Engineer: The target is an anti-sigma factor antagonist from Leptolyngbyaceae: MVFLEESKSVLIQPQGLLDSQGGASLQQQISAIEHQRYPLWILDLSQVEFIDSAGLFALVSGLNTASRNQCRLVVCNLPPAVQIIFEITQLDQAFEIFESQADVAAAYQRTPMLLHSVRQAA

The starting nanobody, numbered sequentially along its chain, is: QVQLQESGGGLVQPGGSLRLSCTASESNFDILIIGWYRQISGKERELVARIIEIKERIDYSDSVKGRFTITRDNTKNTVYLQMNSLKRGDTAVYYCNAVVAESRSIKSIWGQGTQVTVSS

Analyst: All structures and binding outcomes here are computed predictions, not measurements.

Engineer: Would Arg104Gly with Ser108Gln strengthen the binder's grip on the target?

Analyst: Yes, predicted binding strengthens. In CDR3, Ser108 has no lasting contact, whereas the longer Gln108 hydrogen-bonds to target Gln90 and the backbone of Ile88. Binder Val99 also comes to rest against Gln90. Arg104 lies against target Phe57, while glycine only grazes Ser53, Ala54 and Phe57. The new hydrogen bonds may outweigh that lost packing, but neither substitution is tested alone. Both carry forward into the parent, the best design so far.

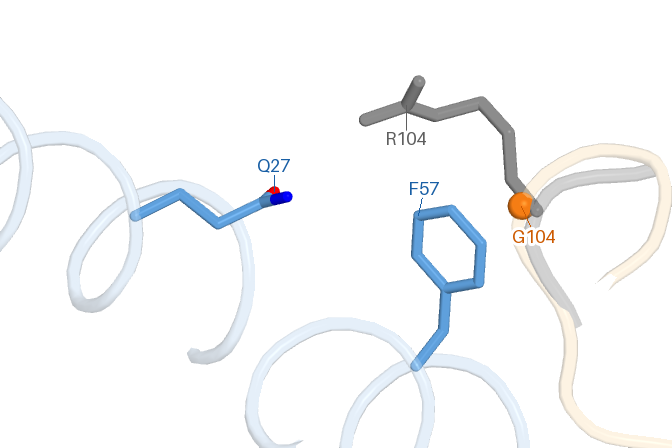
Arg104Gly is shown near target Gln27 and Phe57, with the old side chain gray, the new residue orange and target residues blue. The close-ups each come from a single predicted structure, whose polar contacts are dashed; a bond that most other predictions lack is treated as absent in the text.

Engineer: Evaluate the effect of Ala101Met on affinity.

Analyst: Predicted affinity decreases sharply, so the parent stays. Ala101 in CDR3 touches target Phe57, and methionine extends to Val60 and Ser61 on the same helix. However, binder Ser105 and Ile106 lose their hydrogen bonds to target Ser53. In this parent, fitting the larger side chain may displace the loop.

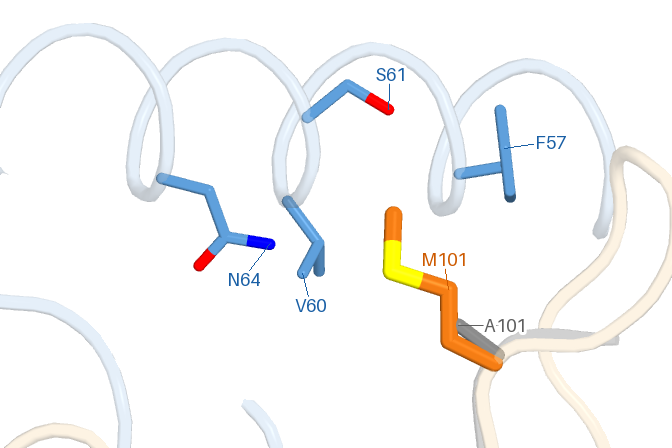
Ala101Met is shown with target Phe57, Val60, Ser61 and Asn64.

Engineer: Is Ala101Met with Ile106Val something I'd regret ordering?

Analyst: Probably; modelled binding gets far worse, and neither is kept. In the parent's CDR3, Ala101 meets target Phe57, while Ile106 covers Leu56, Phe57 and Val60 and bonds backbone to backbone with Ser53. This design cannot be placed reliably on the target, so there are no new contacts to explain the drop.

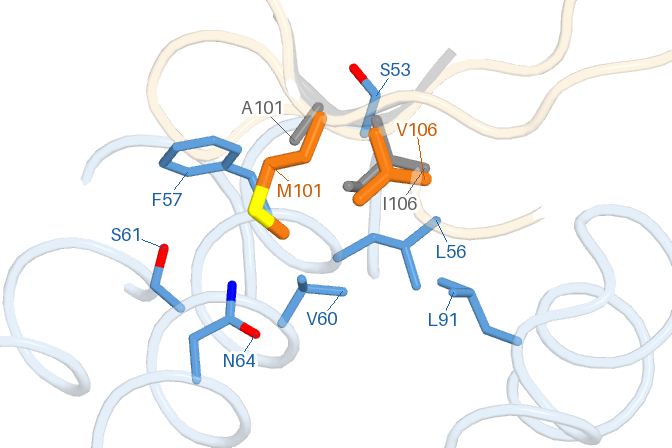
Ala101Met and Ile106Val are overlaid on the parent's pose near target Ser53, Leu56, Phe57 and Val60.

Engineer: Would Glu102Tyr tighten the grip?

Analyst: No, predicted binding stays roughly where it was. Neither glutamate nor tyrosine holds a contact with the target from this CDR3 position, so the aromatic ring apparently has nothing to settle against. The parent keeps Glu102.

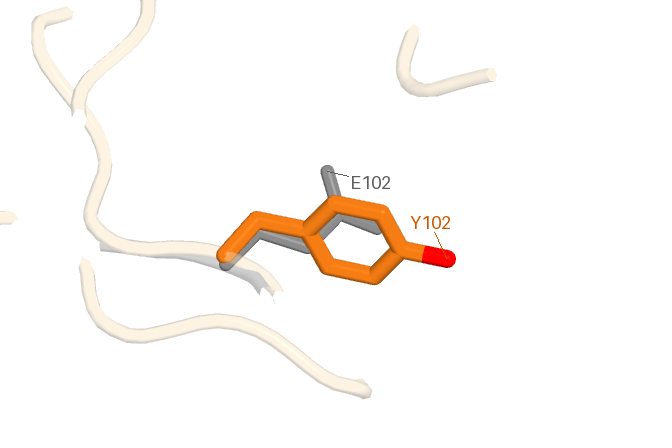
Glu102Tyr is shown with no target residue close enough to draw.

Engineer: What does Val100Leu do to affinity?

Analyst: It has no discernible effect on computed affinity, and Val100 stays. Both side chains lack a lasting target contact. Even within CDR3, extra hydrophobic bulk is unlikely to help unless it reaches the target.

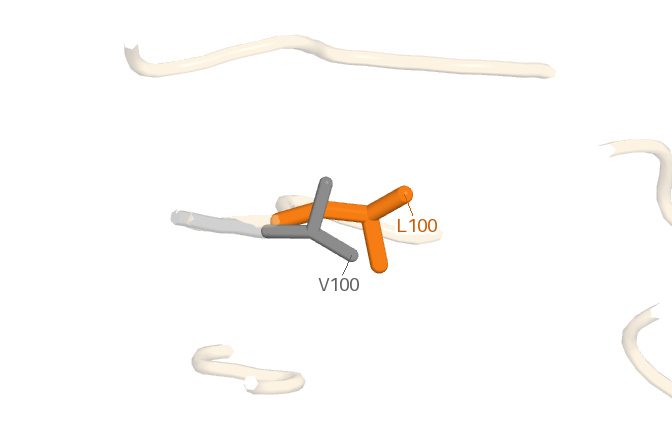
Val100Leu is shown with no target residue within drawing range.

Engineer: Would I regret ordering Ser105Leu with Ile106Val?

Analyst: Probably; predicted binding is much worse, so the parent stands. Leucine at binder position 105 lies against target Ser53 and Ala54, but it has no hydroxyl, and serine's hydrogen bond to Ser53 disappears. Val106 retains a backbone hydrogen bond to Ser53 and touches Leu56 and Phe57, but no longer reaches Val60. Either loss could contribute.

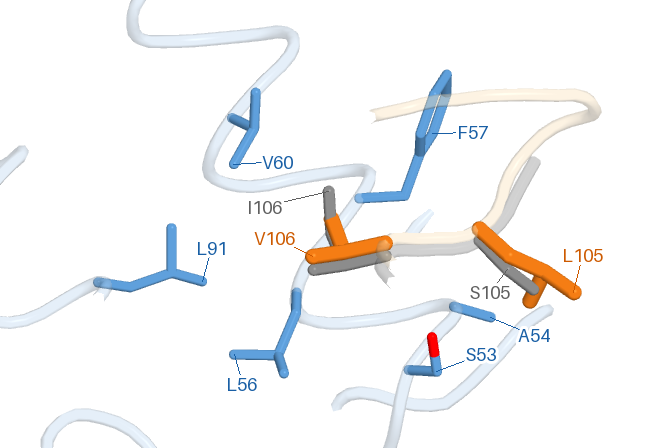
Ser105Leu and Ile106Val are shown with target Ser53, Ala54, Leu56, Phe57 and Val60.

Engineer: Would Arg50Leu with Ile52Phe strengthen binding?

Analyst: No, the modelled grip weakens greatly, and both are dropped. In the parent's CDR2, Arg50 hydrogen-bonds to target Gln90, and both Arg50 and Ile52 lean on Gln93. No dependable bound arrangement emerges for this design. Leucine's side chain cannot hydrogen-bond and phenylalanine might crowd the site, but those explanations are conjecture.

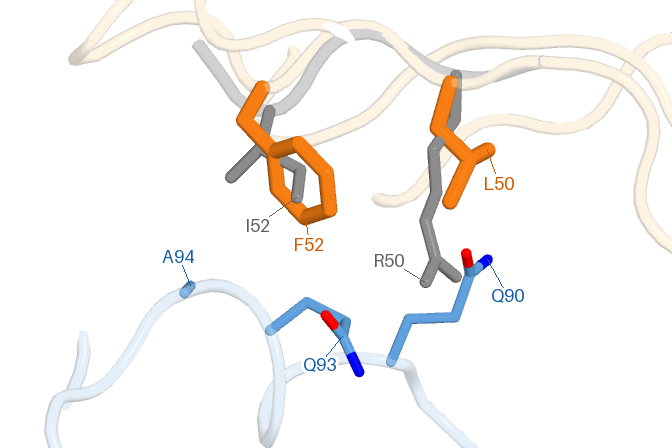
Arg50Leu and Ile52Phe are overlaid on the parent's pose beside target Gln90, Gln93 and Ala94.

Engineer: Evaluate Leu32Gly for its effect on affinity.

Analyst: Predicted affinity decreases, so the parent is unchanged. Leu32 in CDR1 rests on target Val60, and glycine loses that contact. Removing the side chain probably leaves hydrophobic surface uncovered and may also loosen the loop.

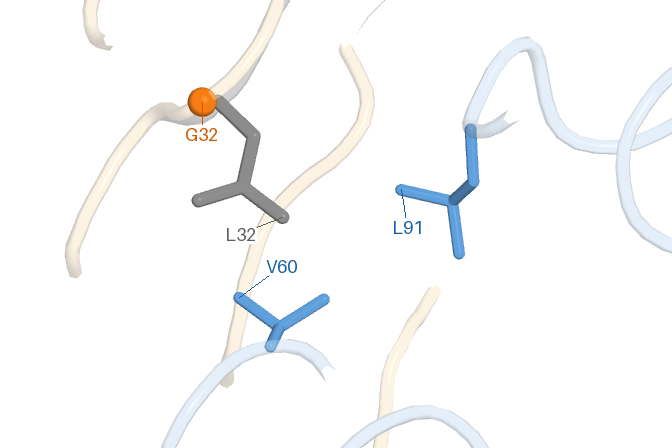
Leu32Gly is shown with target Val60 and Leu91.

Engineer: Is Leu32Val a substitution I'd regret?

Analyst: No, it improves predicted binding and joins the parent. Where leucine presses on target Val60, valine lightly brushes Val60, Leu91 and Ala94, and binder Ile52 gains contact with Ala94. Given the glycine result, this position seems to suit a compact hydrophobic side chain that fills some space while letting its neighbours settle.

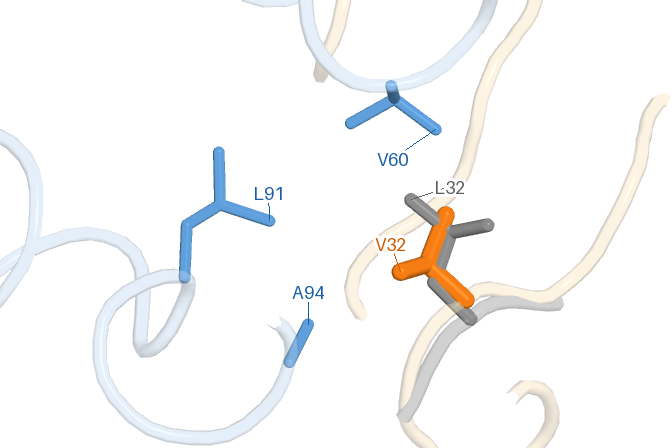
Leu32Val is shown with target Val60, Leu91 and Ala94.

Engineer: Would Ile54Val with Ile106Val give a firmer grip?

Analyst: No, the predicted grip weakens, and both isoleucines stay. Ile54 in CDR2 spans target Leu63, Asn64 and Ser67 along a helix, while valine, a carbon shorter, reaches only Leu63. Val106 still hydrogen-bonds to target Ser53 and touches Leu56, Phe57 and Val60. The contacts suggest a cost at position 54, though the pairing leaves the cause unsettled.

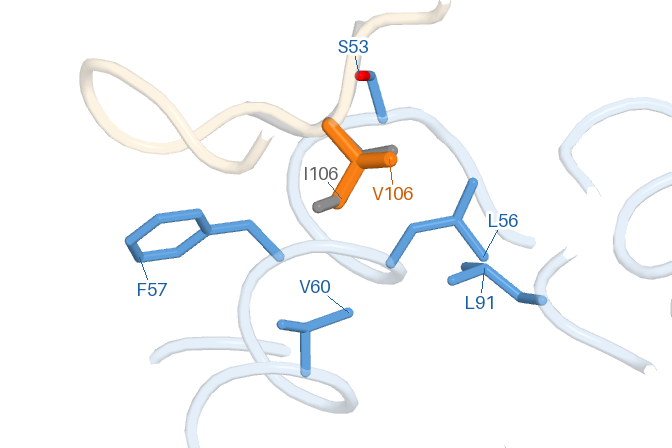
Ile106Val is shown with target Ser53, Leu56, Phe57, Val60 and Leu91.

Engineer: How does Lys55Leu with Asp59Thr affect affinity?

Analyst: Computed affinity falls steeply, so neither carries forward. In the parent, Lys55 of CDR2 hydrogen-bonds to the backbone of target Gln93 and Phe95 and lies against Ala94. Leucine lacks those bonds and meets Gln90 and Leu91 instead, with the binder sitting differently. Thr59 also loses Asp59's faint contact with target Gln93. Losing lysine's polar anchoring might permit the shift, but either substitution could be involved.

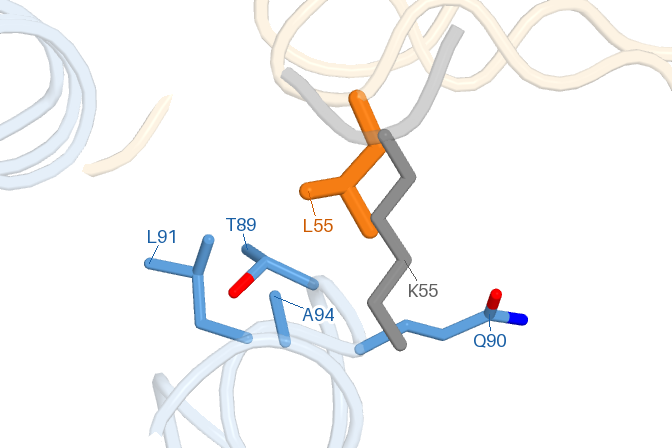
Lys55Leu is shown with the parent overlaid on the new pose, near target Thr89, Gln90, Leu91 and Ala94.

Engineer: Would I regret ordering Lys55His, binding-wise?

Analyst: Not really; expected binding is about the same, and Lys55 stays. Histidine keeps the packing against target Ala94 and hydrogen-bonds to its backbone, replacing lysine's bonds to Gln93 and Phe95. A side chain that can donate a hydrogen bond to this stretch of backbone may be enough.

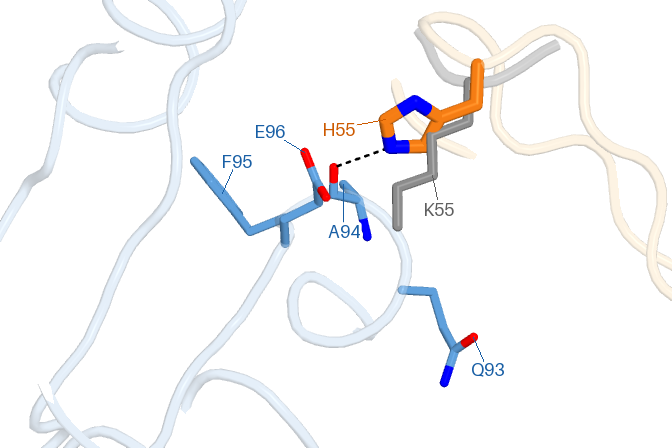
Lys55His is shown with target Gln93, Ala94, Phe95 and Glu96.

Engineer: Would Ala101Met strengthen the grip of the current parent?

Analyst: Yes, it now strengthens predicted binding and is kept. Methionine again adds target Val60 and Ser61 to alanine's contact with Phe57, but this time the binder's hydrogen bonds to Ser53 survive. The only difference from the earlier Ala101Met design is Leu32Val. Since binder positions 32 and 101 both reach target Val60, the smaller valine plausibly leaves room for methionine.

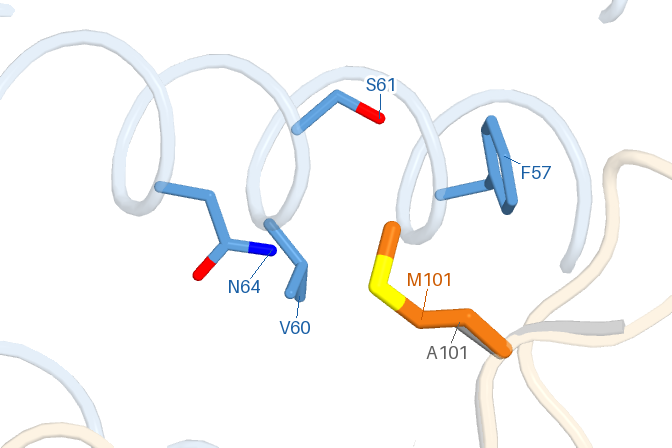
Ala101Met is shown beside target Phe57, Val60, Ser61 and Asn64.

Engineer: Evaluate the effect of Ile106Leu on affinity.

Analyst: Modelled affinity decreases greatly, so Ile106 remains. Leucine preserves the backbone bond to target Ser53 and the contacts with Leu56 and Val60, but trades Phe57 for Leu91. The side chains are the same size, which suggests that isoleucine's branching close to the backbone fits better against Phe57.

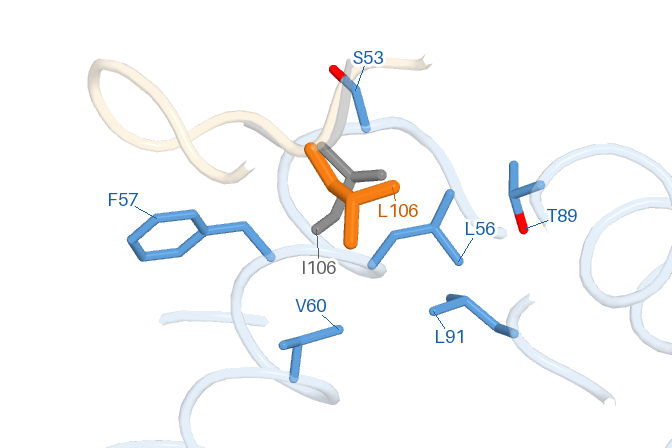
Ile106Leu is shown with target Ser53, Leu56, Phe57, Val60 and Leu91.

Engineer: Is Val32Met with Ile33Asn something I'd regret ordering?

Analyst: Probably; predicted binding gets far worse, and the parent stands. In its CDR1, Val32 contacts target Val60 and Ile33 rests against Gln90. The new design's placement is too uncertain to read contacts from. Methionine might crowd the interface, or polar asparagine might give up useful packing, but their effects cannot be separated.

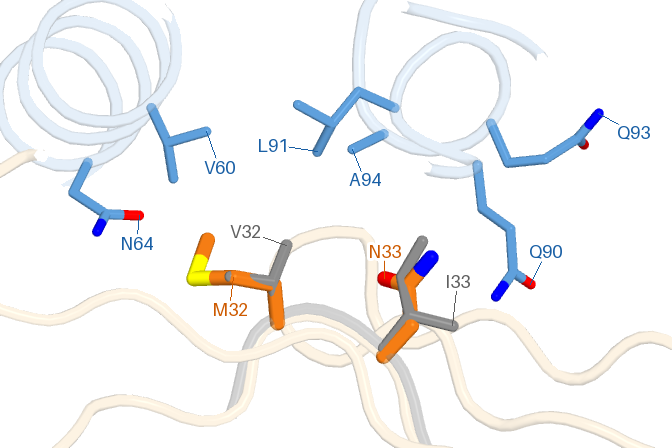
Val32Met and Ile33Asn are overlaid on the parent's pose near target Val60, Gln90, Leu91 and Ala94.

Engineer: Which design comes out best overall?

Analyst: The one carrying Leu32Val, Ala101Met, Arg104Gly and Ser108Gln, which has a confidently modelled interface and is predicted to bind far better than the start: QVQLQESGGGLVQPGGSLRLSCTASESNFDIVIIGWYRQISGKERELVARIIEIKERIDYSDSVKGRFTITRDNTKNTVYLQMNSLKRGDTAVYYCNAVVMESGSIKQIWGQGTQVTVSS

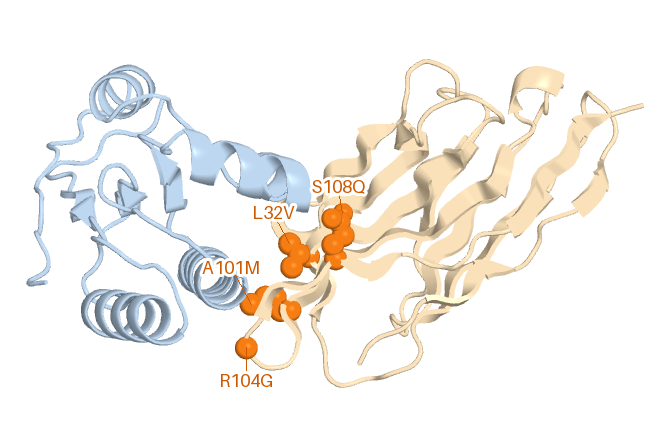
The final complex shows the target in pale blue and the binder in pale orange, with side chains that differ from the start as orange spheres.

Engineer: What does this target want from a binder?

Analyst: The predictions favor closely fitted hydrophobic side chains along the target helix bearing Leu56, Phe57 and Val60. On the binder, that means isoleucine at 106, compact valine at 32, and methionine at 101 when that valine is present. Binder Ile54 extends the coverage to target Leu63, Asn64 and Ser67, while Ser105 and the Ile106 backbone hold target Ser53.

They also favor polar partners around target Gln90, which hydrogen-bonds with binder Tyr37, Arg50, Asn97 and Gln108 and is flanked by Ile33 and Val99. Nearby, binder Arg57 bonds to target Gln93, Ile52 covers Gln93 and Ala94, and binder position 55 accepts lysine or histidine.

The predictions argue against removing the side chain at binder position 32, changing the branching at 106, or gaining hydrophobic contact at the expense of hydrogen bonds, although much of the evidence on those bonds comes from paired substitutions. Larger side chains at 100 and 102, which do not engage the target, bring no predicted gain.